Mutational analysis of a minibinder against a Variovorax phage tail protein

Target, a phage tail protein from Variovorax (possibly a single domain of it): MAITLSLAGTKLDLPNDLIWTNELTWSPISQRAGYSIEGALIVDRFKRLSGRPITLVGNEKRSWTRRSVLQSLQAWAALENDPVFSLNLRGTVYQVIFDLGQEGTNAVVGEPVFPFDELQPEDPYCSVELRFLEY

Starting minibinder, 82 residues: PDNVEPIIEIIEDYMEIVDNSDSPKARERAFKILRKMRDFFKDESEDPDFKIVYNYLDENWDDIKERFKEREKRRKKKKHHH

Here is the predicted structure of the unmutated complex.
């Protein structure tokens, strides 16, 4: 099934074998627990309204992605107007932004499949990682 | 199969370059890459997925070679005897 990222009617096709690695590692509930001086359990809980992480990771040697597609994704991640994208993940649509992290880390990662001297837009990249936050 | 579709799409892009690019260097580059990919997937064909890719390249290989030769023949005719 297909994976696509869309902005304003422009659609980028992503490798269909990307894996959502953090689907089941996040809770909307933030909880902190401790004990009072007298030994009673105290629990503080907060519900996050958004910000669920969606990290899509390619299989080594399989999730081949054109260099041009990765370059377009990097350009989209650098847009100054902070757009919200539509991620169609195998039939389910999520509204997302790129996850640049607290330190401004790159949300779009990949390495060339072949060590060519002069990489071209059509050349494949592998070990792709795309990081999003549900908005 | 879905699990090799990204690789097949890349192969088809290189095949299109061999057929349709106006650049002789780009056509030759794409042809050399397709040859390297065919050899690579042949050597890795113990993986059932890579065997599928190899079979695709092997089934199309004569056509790829013929299209490359035809474009090179047309280029050489244009440059000859001017």
């Amino acid at each position: 099934m297909a994976i696509t990222l869309s902005l304003a009617g422009t659609k980028l096709d992503l490798p269909n074998d990307l894996i959502w690695t953090n689907e089941l590692t996040w809770s909307p509930i933030s909880q902190r627990a401790g004990y009072s001086i007298e030994g009673a359990l105290i629990v503080d809980r907060f519900k996050r309204l958004s910000g669920r992480p969606i990290t899509l990771v390619g299989n080594e040697k399989r999730s081949w992605t054109r260099r041009s597609v990765l370059q377009s994704l990097q350009a989209w991640a650098a847009l100054e107007n902070d757009p919200v994208f539509s991620l169609n993940l195998r039939g389910t649509v999520y509204q997302v932004i790129f996850d640049l992290g607290q330190e401004g880390t790159n949300a779009v990662v990949g390495e060339p499949v072949f060590p060519f001297d002069e990489l071209q837009p059509e050349d494949p990249y592998c070990s792709v990682e795309l990081r999003f936050l549900e908005y | 199969p879905d699990n090799v579709e990204p690789i097949i799409e890349i192969i088809e892009d290189y095949m299109e370059i061999v057929d349709n690019s106006d650049s002789p260097k780009a056509r030759e580059r794409a042809f050399k890459i397709l040859r390297k990919m065919r050899d690579f997937f042949k050597d890795e064909s113990e993986d059932p997925d890579f065997k599928i890719v190899y079979n695709y390249l092997d089934e199309n290989w004569d056509d790829i070679k013929e299209r490359f030769k035809e474009r090179e023949k047309r280029r050489k005719k244009k440059k000859h005897h001017h």

All structures and effects on binding described here are computed predictions, plausible estimates rather than measurements.

Variant 1. D13A+D47A+F50T is predicted to impair binding relative to the starting design. Binder D13 (helix 1) and D47 (a loop) give up their salt bridges to target R66 and R62, and T50 (helix 3) does not reproduce the phenylalanine's packing against target K61 and R62. Charge pairing and buried surface disappear together, so either could be responsible. The starting design remains the current lead.

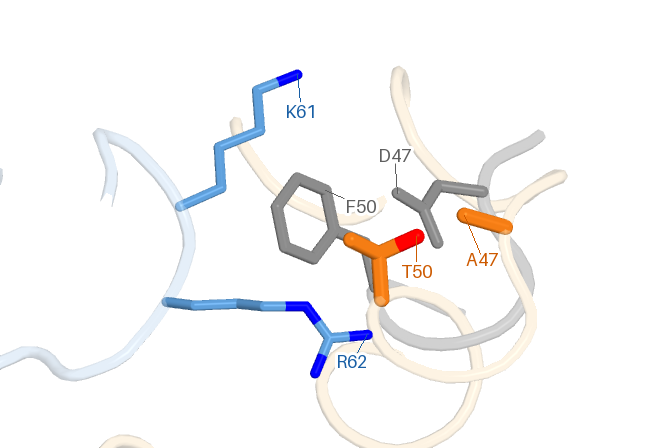
F50T and D47A near target K61 and R62, with old side chains in gray, new ones in orange and target residues in blue. Dashes in these pictures mark polar contacts in a single prediction; the text follows the consensus of the predictions, so the two can differ.

Variant 2. E9V+D13M leaves predicted affinity essentially unchanged and is not carried forward. In helix 1, binder E9 only grazes target R66, and valine makes no lasting contact. M13 trades the salt bridge for packing against the same arginine, which suggests that a long nonpolar side chain can stand in for the charge.

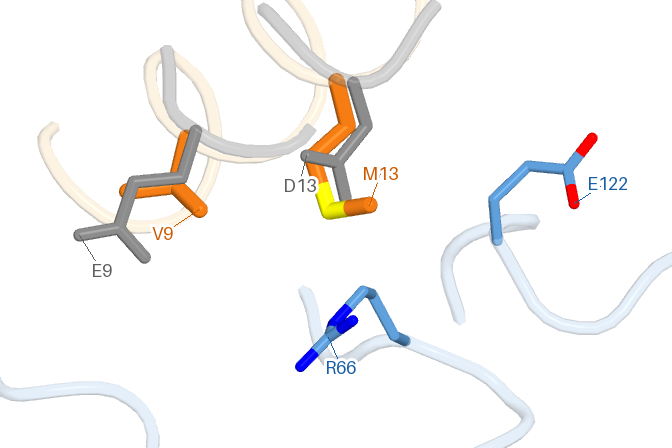
D13M and E9V with target R66 and E122.

Variant 3. With D2S+R29M+D49L, predicted affinity decreases sharply. In the current lead, binder R29 (helix 2) forms salt bridges with target E122 and D123, hydrogen-bonds to the E118 backbone and lies against Q120. Methionine cannot supply that charge or hydrogen bond, nor can leucine keep the salt bridge from binder D49 to target R62. Binder D2 bonds to target N16 through its backbone, which serine could in principle preserve. The variant cannot be placed reliably on the target, leaving the cause uncertain.

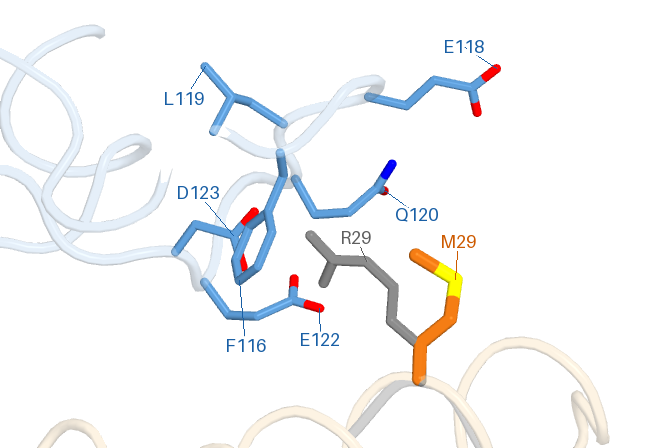
R29M, with the variant laid onto the earlier design's pose, beside target F116, E118, Q120, E122 and D123.

Variant 4. D49Q+D63E, both in helix 3, is predicted to be tolerated, without a gain, and is set aside. Q49 loses the salt bridge to target R62, while binder position 63 stays clear of the target with either side chain. Binder D47 picks up a salt bridge to target K61, which may compensate. The charge at position 49 appears dispensable.

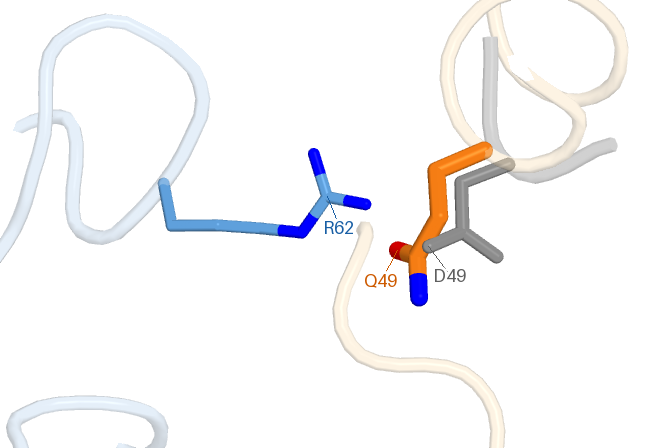
D49Q beside target R62.

Variant 5. I7Q+R29W is predicted to be severely damaging, and no dependable binding mode emerges. Glutamine puts a polar amide where binder I7 (helix 1) rests against target W64. Tryptophan puts a bulky, uncharged ring where binder R29 pairs with target E122 and D123. Both are plausible chemical mismatches, but their effects cannot be separated.

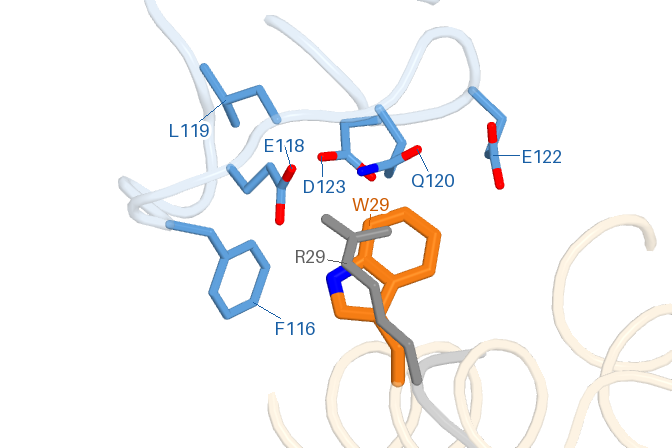
R29W beside target F116, E118, Q120, E122 and D123.

Variant 6. E9S+F40Y is predicted to improve binding and becomes the current lead. Whereas binder E9 scarcely reaches target R66, S9 hydrogen-bonds to it through both side chain and backbone, perhaps because the short residue allows a closer approach. Position 40 (helix 2) has no stable target contact before or after. The contacts point toward the serine, although neither mutation is tested alone.

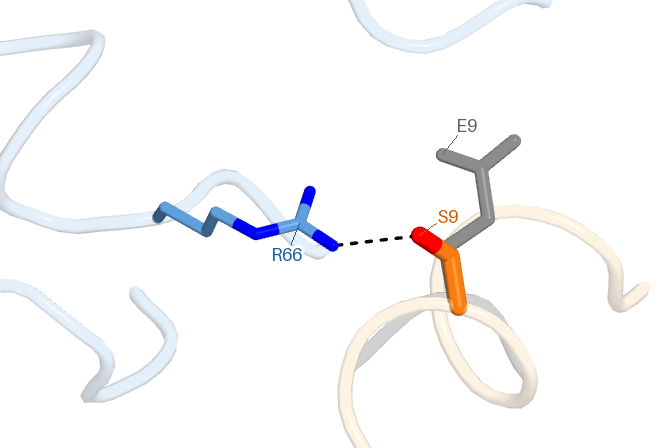
E9S beside target R66.

Variant 7. Predicted affinity increases with N3F+P6D+V53A, and all three mutations are carried forward. Near the start of helix 1, binder N3 only brushes target R62, whereas F3 packs against D17, R62 and W64. Binder D6 exchanges proline's packing on target P15 and W64 for hydrogen bonds to the backbone and side chain of N16, despite the like charge of target D17 nearby. Position 53 (helix 3) remains outside the interface. Binder K36 and Y40 also gain contacts with the target's aromatic residues, so the benefit may be spread over several sites.

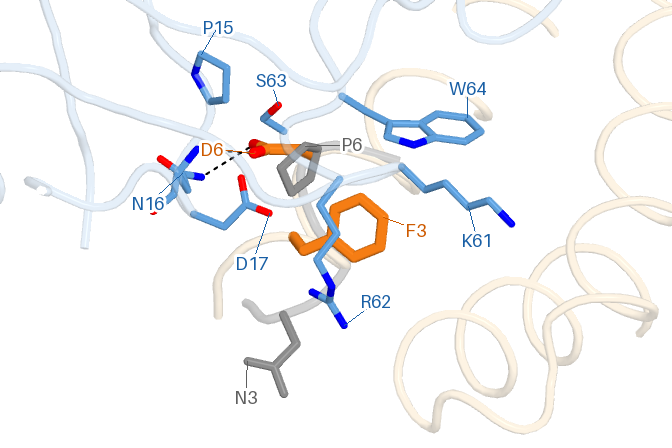
P6D and N3F with target P15, N16, D17, R62 and W64.

Variant 8. I10P+F41Y is predicted to be damaging and is dropped. Binder I10 nestles among target W64, T65, R66 and P124, and proline keeps none of these contacts. Proline also lacks the backbone NH needed within a helix, and distortion of helix 1 could explain why binder F3 and I7 lose touch with target W64. In helix 2, Y41 packs against that tryptophan as the phenylalanine does, making position 10 the likelier cause.

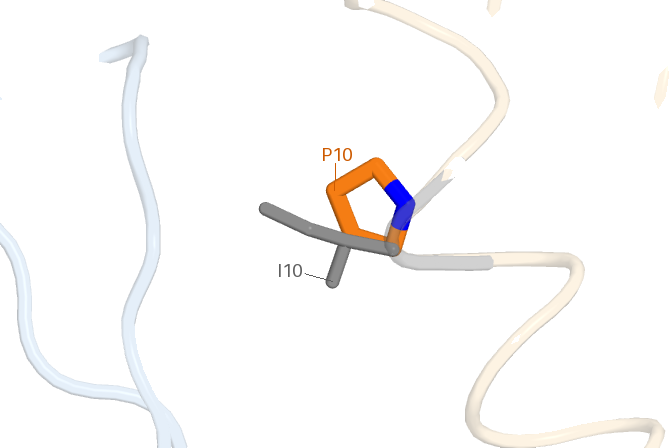
I10P, with the old binder laid onto the new pose and no target residue close enough to be drawn.

Variant 9. F3L+K36L is predicted to be advantageous and becomes the current lead. Binder L3 retains the contacts with target D17, R62 and W64, so a ring seems unnecessary there. In helix 2, L36 meets target F114 and F116 just as the lysine does, but a wholly nonpolar side chain probably suits these rings better. Binder F50 now reaches target W64 as well. The mutated positions keep the same partners, so contacts alone say little about which matters more.

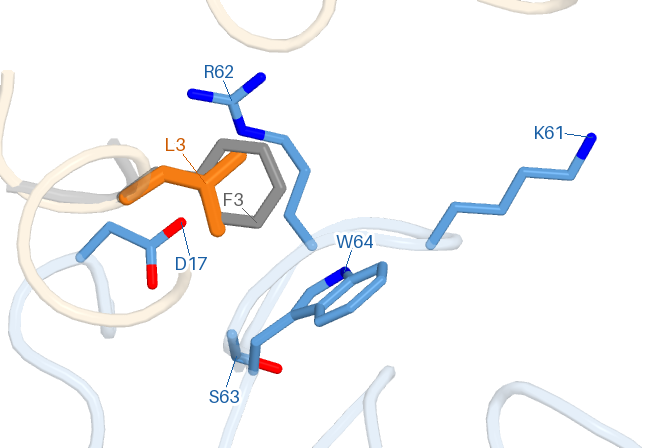
F3L with target D17, K61, R62, S63 and W64.

Variant 10. Predicted affinity decreases with D6Q+S9N. The longer Q6 leaves target N16 to pack against W64 and hydrogen-bond to its backbone, while N9 loses the serine's hydrogen bonds to target R66. Binder P1 and D2 form new hydrogen bonds to target N16, although D2 gives up other contacts. The rearranged polar network appears to be a poorer fit, and the current lead stands.

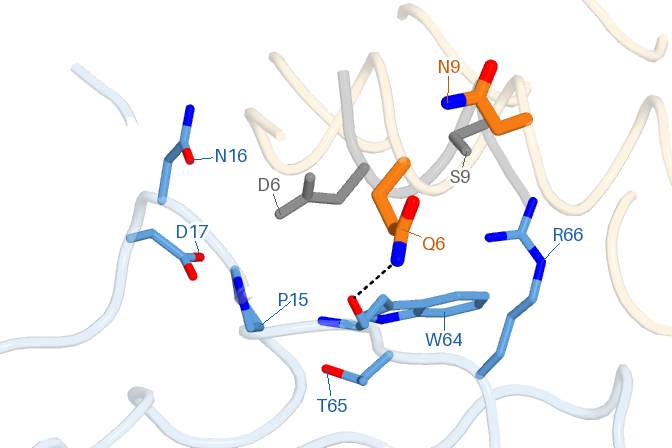
D6Q and S9N with target N16, D17, W64 and R66.

Variant 11. S9E+Y14H is predicted to be roughly neutral and is not retained. Restoring glutamate at binder position 9 removes the hydrogen bonds to target R66. Further along helix 1, histidine gives up the tyrosine's hydrogen bond to target D123 and its packing on P124, but stays against E122 and bonds to its backbone. New packing from helix 2 onto target V113 and F116 may offset these losses. The result cautions against crediting S9 alone for the gain in variant 6.

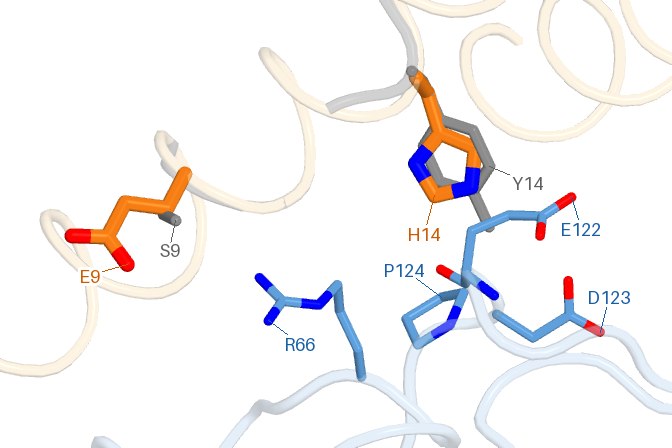
Y14H and S9E with target R66, E122, D123 and P124.

Variant 12. L3Q+I7Q is predicted to impair binding greatly. Binder Q3 loses contact with target W64 and only skims N16, D17 and R62. Q7 still lies against the tryptophan, but offers it a more polar surface than isoleucine does. Binder D6 also loses some of its hold on target N16. As in variant 5, the result is consistent with a need for hydrophobic side chains around target W64.

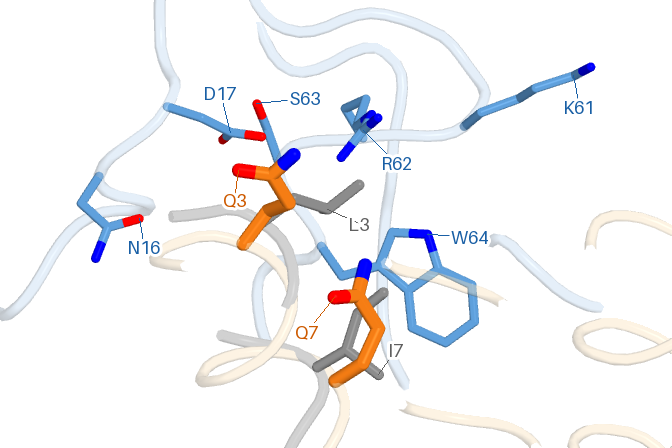
L3Q and I7Q with target N16, D17, R62 and W64.

Variant 13. For D2Q+D6L, predicted affinity decreases. Binder Q2 replaces a hydrogen bond to the target M1 backbone with bonds to L14 and N16. Leucine at binder position 6 cannot reproduce the aspartate's hydrogen bonds to target N16 and packs against W64 instead, while binder I10 loses contact with target W64 and T65. Together with variant 10, this suggests that position 6 serves better as a short polar partner for target N16 than as extra packing on W64.

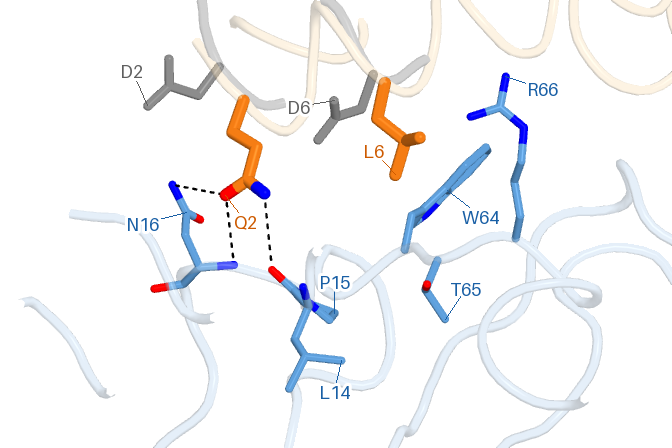
D2Q and D6L, with the old binder laid onto the new pose, near target L14, N16 and W64.

Variant 14. F41I+F50Q is predicted to be highly damaging. In the current lead, both binder phenylalanines pack against target W64, one from helix 2 and the other from helix 3. The variant has no trustworthy placement on the target. Removing both rings probably opens the pocket around the tryptophan and may also loosen the packing between the binder's helices.

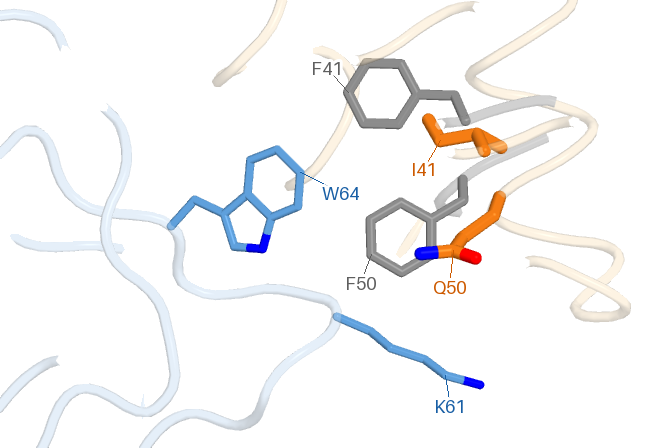
F50Q and F41I with target K61 and W64.

Variant 15. A large decrease in predicted affinity follows E5S+I10E+D13N, all in helix 1. Binder E10 still touches target W64 and T65 but loses R66 and P124, and it brings a charge into a site filled by a hydrophobic residue. N13 forfeits the salt bridge to target R66, while S5 loses only a marginal contact with target N16. Since methionine is accepted at position 13 in variant 2, position 10 is the stronger suspect.

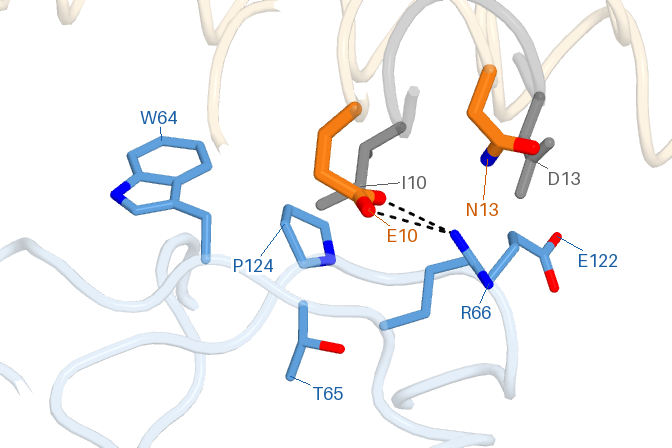
I10E and D13N with target W64, T65, R66 and P124.

Variant 16. S9D+V18I+Y40F is predicted to be tolerated, with no clear change, and is not adopted. Binder D9 keeps only the backbone hydrogen bond to target R66, and position 18 (helix 1) stays away from the target. Binder F40 preserves the packing on target W64 and F114 and adds K61, suggesting that the tyrosine hydroxyl contributes little.

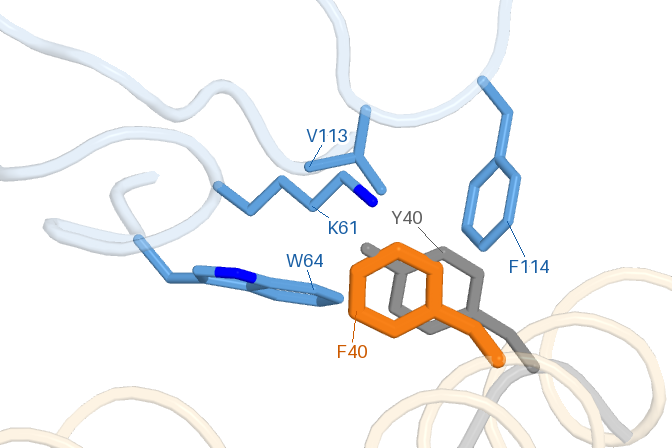
Y40F with target K61, W64, V113 and F114.

The best design overall is variant 9, which carries N3L+P6D+E9S+K36L+F40Y+V53A relative to the start. Its interface is modelled with confidence, and its predicted affinity is far higher than that of the starting design.

Final sequence: PDLVEDIISIIEDYMEIVDNSDSPKARERAFKILRLMRDYFKDESEDPDFKIAYNYLDENWDDIKERFKEREKRRKKKKHHH

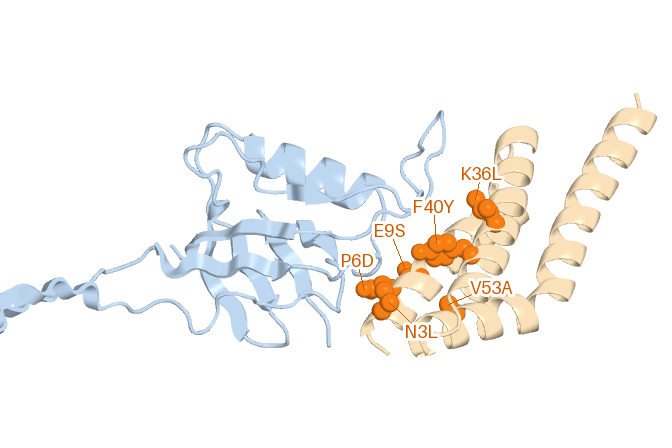
The final complex, with the target in pale blue, the binder in pale orange and side chains that differ from the start as orange spheres.

The predictions favor a binder that surrounds the aromatic residues of the target's loops with hydrophobic side chains. Target W64 is central, enclosed by binder L3, I7, I10, Y40, F41 and F50, while target F114 and F116 are covered by binder I33, L36, M37 and Y40. Leucine or phenylalanine suits position 3, aliphatic residues suit 7, 10 and 36, and rings suit 40, 41 and 50.

Around this core, the predictions favor an arginine at binder position 29 facing target E122 and D123, and an aspartate at position 6 bonding to target N16. Binder positions 9, 13, 14 and 49 appear more forgiving, since each can lose a hydrogen bond or salt bridge with little predicted change. Because mutations are always combined, these assignments remain inferences. The changes to avoid, on these predictions, are polar or charged side chains in place of the hydrophobic ones around target W64, proline at position 10, longer side chains at position 6 and loss of the positive charge at position 29.